Substitutions in a nanobody against a nuclear receptor domain-containing protein

The target was a nuclear receptor domain-containing protein from Hexapoda.

Target sequence, possibly a single domain: MDIPCKVCGDRSSGKHYGIYSCDGCSGFFKRSIHRNRVYTCKAQGELKGRCPIDKTHRNQCRACRLTKCFQSAMNKDGEY

Starting nanobody, numbered sequentially along the chain: QVQLQESGGGLVQAGGSLRLSCAASERKFGNNNYGWFRQGPGKEREFAAAISRSGEDTYYADSVKGRFTISRDNDKNTVYLQMNSLKPDDTAVYYCAATVFFGRLSGRYIIVFAYWGQGTQVTVSS

This is the structural model for those sequences.
């Protein structure tokens, strides 16, 4: 069964941080929550806070990638 | 569709104090988290302070911790930055910002900003 990453739609490598996710998104999430993080989205207009997060675009806006990680319920038993 | 308008900037001598205000004129004020950024001459815009929707969580950059205080007044739809013990290095354009995400996980703050005001100039003279 091919289970897509809930964050970006790439092939998942299993459950990481509570959701099916690829190694790229799980690694990104791990690094992002290791310390206090302030990310900014530099997109303009209607894309503000809504940059596309798929296999080919997931690295273009780390703010939106991290937002989508949280919106997809990725967590380490923490609460928002 | 958040509109943010900063005010309260100006010229102040080193050691002085200044209070910046940010009026949020769109949507319900209590539905968002806010912060302040600053951009000094020849520098990249840097984070200064953030406050959660409820006002219960605040987070500060190390460079301003202990000198700056962020607060909010939901009745006036306004966010404040009280700046004390100002130094020439605090000279910058200060921007009010609004988040698309503010969260706490494993004792860390994770904050994502996407909306900006136009900025207000603060100049600290020696």

All structures and outcomes here were computed predictions, untested by experiment.

The first variant was Tyr59→Asp + Phe113→Arg. In CDR2, Tyr59 touched target Asn36 and Val38. In CDR3, Phe113 also touched Val38 and made backbone hydrogen bonds with target Tyr39 and Cys41. When the pair was introduced, the prediction was looser binding, and the starting design remained the incumbent. No reliable binding arrangement emerged. Charges probably suited the nonpolar valine poorly, though neither substitution could be blamed separately.

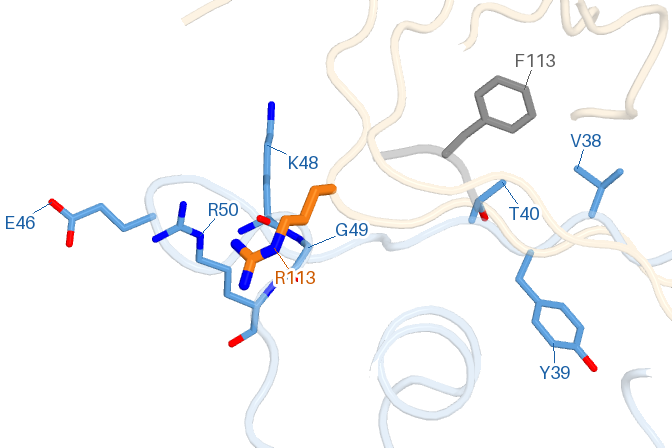
Phe113→Arg overlaid on the incumbent's pose near target Val38 and Tyr39, with the old side chain gray, the new one orange and target residues blue. These views use one predicted model apiece and draw its polar contacts as dashes; the description keeps to bonds found in a majority of the models.

Tyr59→Trp enlarged the ring lying against target Asn36 and Val38. It was expected to weaken binding and was dropped. The variant could not be placed with confidence, so crowding by the indole was only a possible explanation.

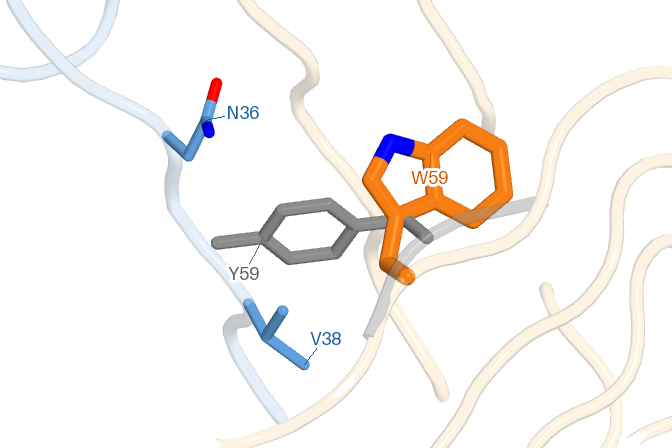
Tyr59→Trp beside target Asn36 and Val38.

Consider next Phe101→Leu, at a CDR3 position that rested on Phe70 in a target helix. It hurt predicted binding and was set aside. The complex was too uncertain to interpret, but in this sequence the smaller side chain may have supported the loop less well.

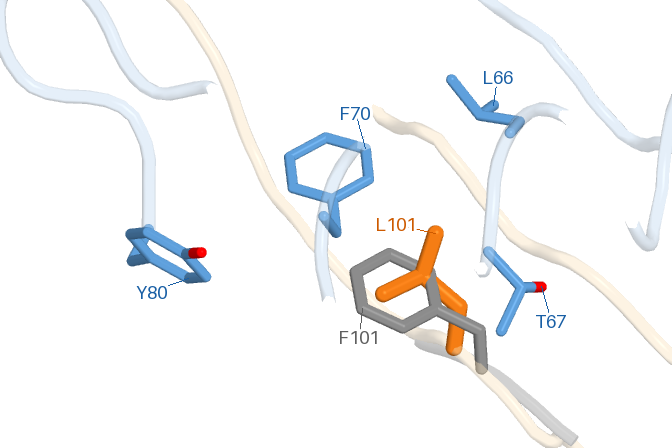
Phe101→Leu near target Leu66, Thr67 and Phe70.

Val112→Tyr replaced a compact CDR3 residue that touched target Ala63. Adding it to the binder made modelled binding weaker, so valine stayed. No dependable structure resulted. A tyrosine ring may have been too bulky so close to the target helix.

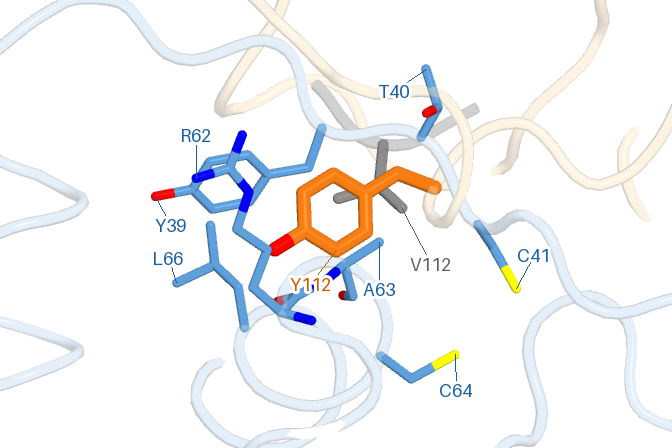
Val112→Tyr overlaid on the incumbent's pose near target Tyr39, Ala63 and Leu66.

Tyr59→Phe + Ile111→Leu combined two conservative substitutions. Tyr59 touched target Asn36 and Val38, while Ile111 in CDR3 touched Val38 and paired its backbone with Arg37 and Tyr39 in the same target strand. The predicted effect on affinity was beneficial, and this variant became the incumbent. Leu111 kept the isoleucine's contacts, whereas Phe59 had no lasting contact. Binder Phe101 gained target Thr67, and binder Leu105 lost target Phe70. CDR3 may have settled differently, but neither substitution could be credited alone.

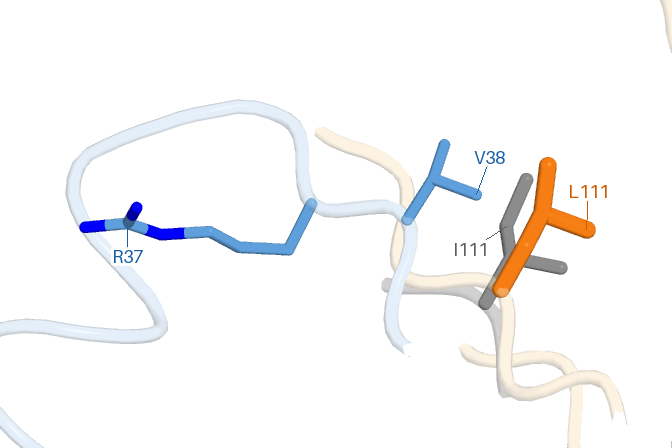
Ile111→Leu beside target Arg37 and Val38.

Phe101→Leu was then made in the new incumbent, where the ring touched target Thr67 and Phe70. With it introduced, the prediction was tighter binding, and it was kept. Leu101 lay against target Leu66 and Phe70. Binder Arg108 gained a hydrogen bond to the backbone of target Ile33, and binder Tyr109 reached target Val38. Since the same substitution had hurt earlier, leucine's fit on this hydrophobic patch apparently depended on the changes at binder position 59, 111 or both.

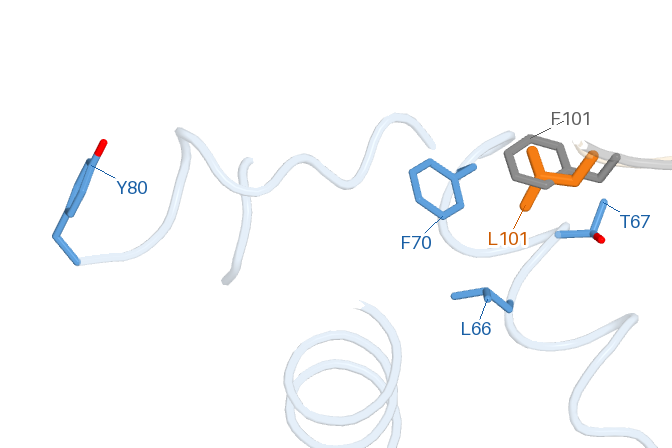
Phe101→Leu near target Leu66, Thr67 and Phe70.

Ser106→Gly removed a CDR3 side chain that only grazed target Lys76. It was expected to improve binding and was carried forward. Gly106 made no persistent contact, so the contacts did not explain the gain. Glycine allows backbone angles that other residues resist, which may have eased the loop.

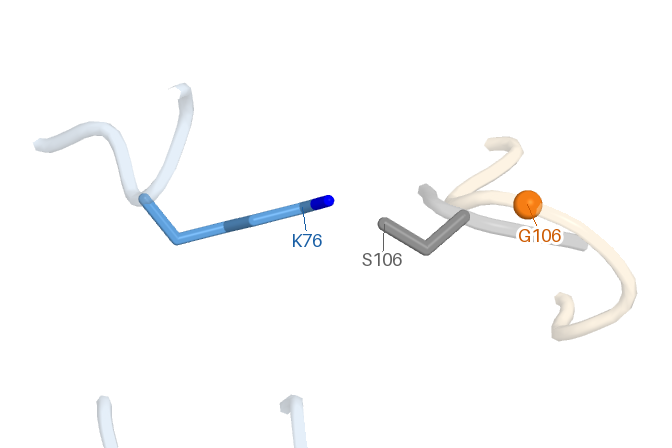
Ser106→Gly near target Lys76.

Now take Gly103→Pro, at a CDR3 position with no regular target partner. It greatly hurt predicted binding and was rejected. No convincing complex formed. Proline restricts the backbone and lacks an amide hydrogen, so it may have distorted the loop.

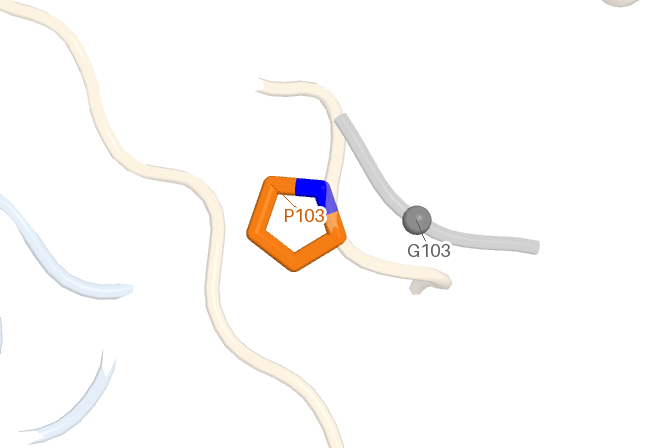
Gly103→Pro overlaid on the incumbent's pose, with no target residue close enough to draw.

Tyr109→Asp + Leu111→Tyr changed two residues that touched target Val38. Tyr109 also lay against target Asn36 and hydrogen-bonded through its backbone to Asn36 and Arg37, while Leu111 paired with target Arg37 and Tyr39. Adding both made computed binding far weaker, and neither was kept. The binder's placement became uncertain. A new charge, a bulkier ring or both may have upset the strand pairing.

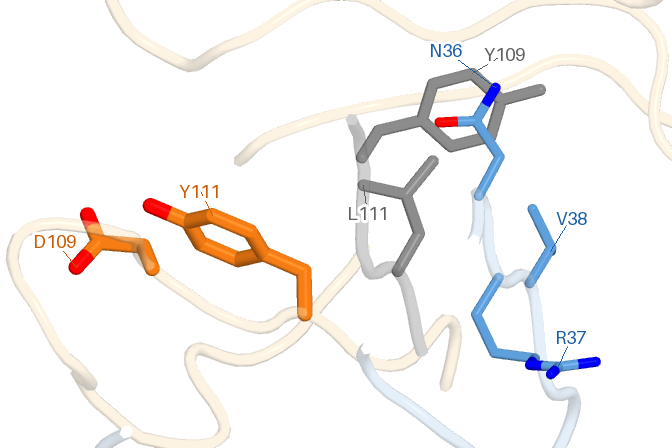
Tyr109→Asp + Leu111→Tyr overlaid on the incumbent's pose beside target Asn36, Arg37 and Val38.

Leu101→Asn put a polar amide where leucine touched target Leu66 and Phe70. The predicted effect on affinity was strongly detrimental, and leucine stayed. There was no trustworthy structure to inspect. Because the two residues are similar in size, the likely cost was polarity, as an amide would shed water here without finding good hydrogen-bond partners.

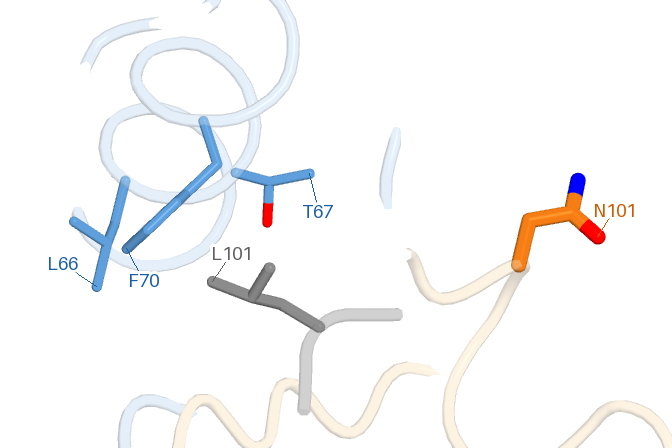
Leu101→Asn overlaid on the incumbent's pose near target Leu66, Thr67 and Phe70.

Tyr109→Trp enlarged the ring touching target Asn36 and Val38. Once it was introduced, modelled binding was looser, and the incumbent stood. Trp109 retained those contacts and the backbone hydrogen bonds. Binder Leu105 regained target Phe70, and binder Arg108 no longer sat near the like charge of target Lys76. None of this explained the loss.

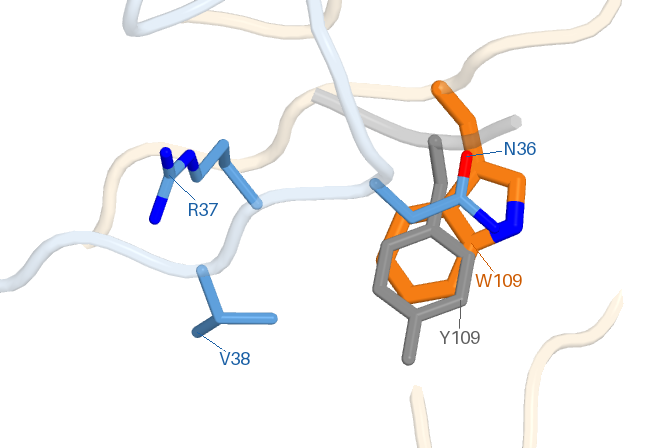
Tyr109→Trp beside target Asn36, Arg37 and Val38.

Asn31→Ser + Gly103→Val altered CDR1 and CDR3 residues that had no consistent hold on the target. The pair was expected to improve binding and joined the incumbent. Ser31 remained unengaged, but Val103 met target Phe70. Binder Tyr115 gained a hydrogen bond to the backbone of target Lys48, and binder Arg108 was no longer close to target Lys76. Valine plausibly added hydrophobic contact without proline's backbone constraint, although its effect was not separated from that of Ser31.

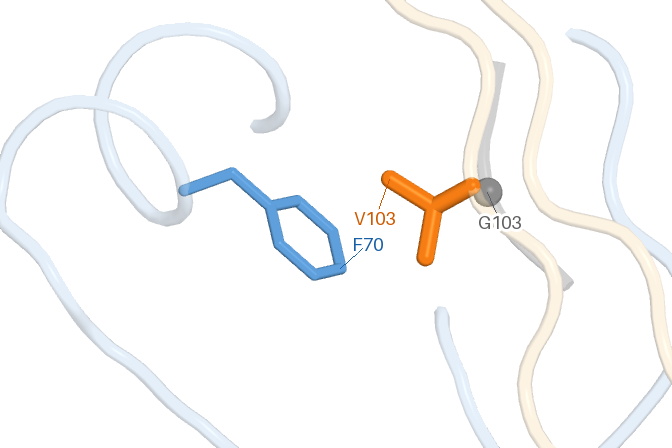
Gly103→Val beside target Phe70.

Consider Tyr109→Arg, which exchanged the ring on target Asn36 and Val38 for a flexible, charged chain. It left predicted binding about the same, so tyrosine was retained. Arg109 kept the backbone hydrogen bonds but lost the ring's packing. Binder Phe59 reached target Asn36, binder Leu101 left target Leu66, and binder Tyr115 lost its hydrogen bond. The ring thus seemed dispensable, though the tryptophan variant suggested that side-chain identity still mattered.

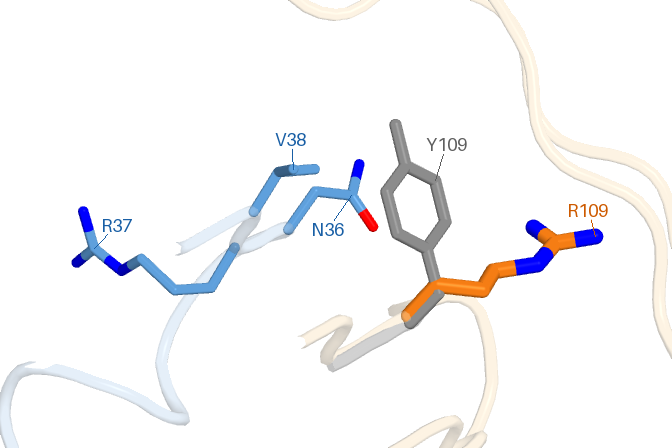
Tyr109→Arg beside target Asn36, Arg37 and Val38.

Leu105→Trp + Arg108→Val followed. Leu105 touched target Ile33 and Lys76, while Arg108 lay along target His34 and Arg35 and hydrogen-bonded to the Ile33 backbone. Adding the pair made predicted binding much weaker, and it was discarded. Trp105 spread across target Phe29, Ile33, Phe70, Asn75 and Lys76, but Val108 kept only target Arg35. Binder Tyr109 lost target Val38, and binder Tyr115 lost its hydrogen bond. Wider packing apparently failed to repay the lost interactions, or itself displaced the loop.

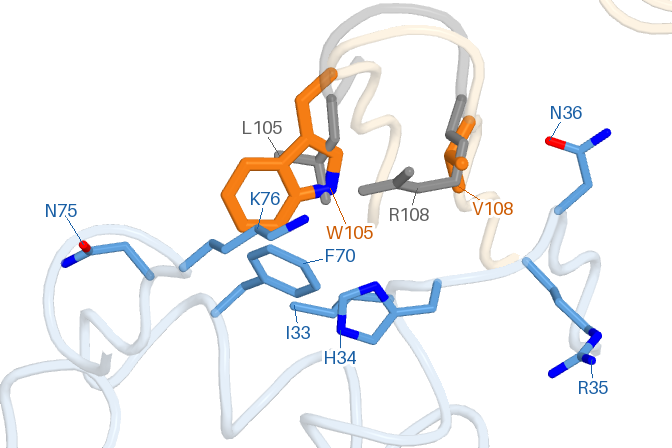
Leu105→Trp + Arg108→Val among target Ile33, His34, Arg35, Phe70 and Lys76.

Leu105→Lys + Tyr115→Phe replaced the leucine on target Ile33 and Lys76 and the tyrosine that touched and hydrogen-bonded to target Lys48. The computed effect on affinity was detrimental, and the incumbent held. Lys105 left its partners for target Tyr80, which binder Val103 also reached, and binder Leu101 lost target Leu66. Phe115 still touched Lys48 but had no hydroxyl to bond with. Either the lost hydrophobic packing or the missing bond could have been responsible.

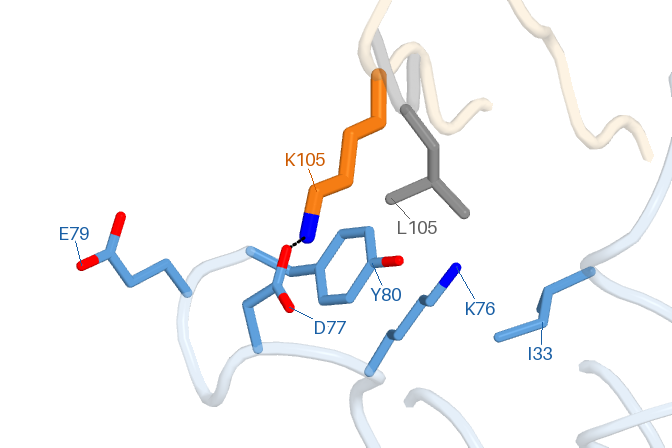
Leu105→Lys near target Ile33, Lys76 and Tyr80.

Phe113→Asn removed the ring on target Val38, at a residue whose backbone paired with target Tyr39 and Cys41. When it was introduced, the prediction was far looser binding, and phenylalanine stayed. No credible arrangement was found. The ring probably covered the valine and steadied the backbone pairing, consistent with the earlier loss in the variant carrying Arg113.

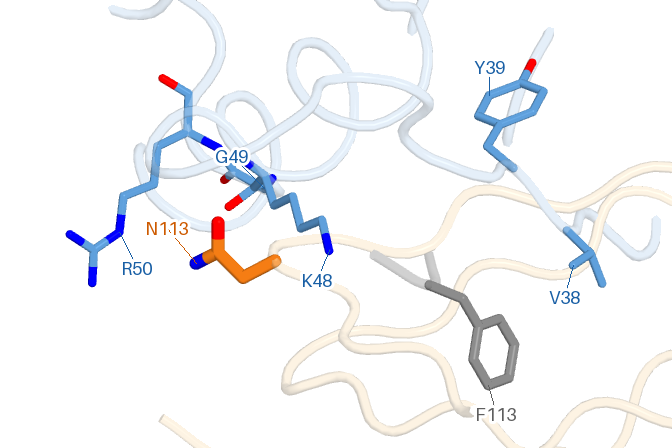
Phe113→Asn overlaid on the incumbent's pose near target Val38, Tyr39 and Lys48.

The best design overall carried Asn31→Ser + Tyr59→Phe + Phe101→Leu + Gly103→Val + Ser106→Gly + Ile111→Leu. It was predicted to bind far better than the start, with a confidently modelled interface.

Final sequence: QVQLQESGGGLVQAGGSLRLSCAASERKFGSNNYGWFRQGPGKEREFAAAISRSGEDTFYADSVKGRFTISRDNDKNTVYLQMNSLKPDDTAVYYCAATVLFVRLGGRYILVFAYWGQGTQVTVSS

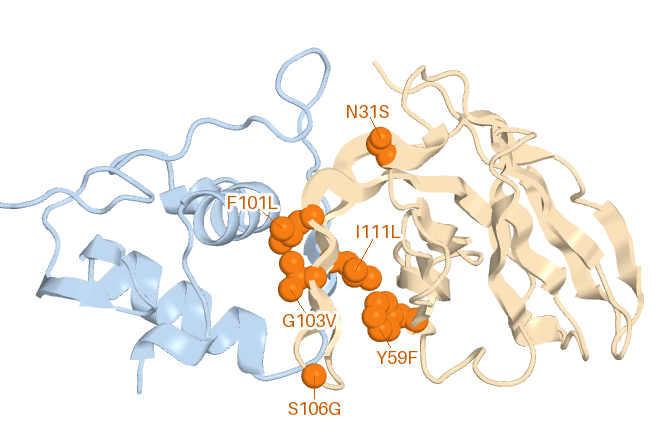
The whole final complex, with the target pale blue, the binder pale orange and side chains that differ from the start as orange spheres.

The predictions favored a binder whose CDR3 backbone, at positions 109, 111 and 113, paired with the target from Arg37 to Cys41. Target Val38 was surrounded by nonpolar and aromatic binder side chains: Tyr109, Leu111, Phe113 and framework Phe37 and Phe47. The target's helical surface of Ile33, Ala63, Leu66 and Phe70 suited moderately sized aliphatic residues, here binder Leu101, Val103, Leu105, Ile110 and Val112, although leucine at 101 helped only after other substitutions. The favored design also had glycine at 106 and hydrogen-bond donors, Arg108 and Tyr115, that reached the target backbone.

On the binder, the predictions argued against small polar residues at 101 or 113, proline at 103, tryptophan at 59 or 109, and tyrosine at 112. Less certainly, because these came in pairs, they disfavored bulk or charge at 105 and removal of the donors at 108 and 115.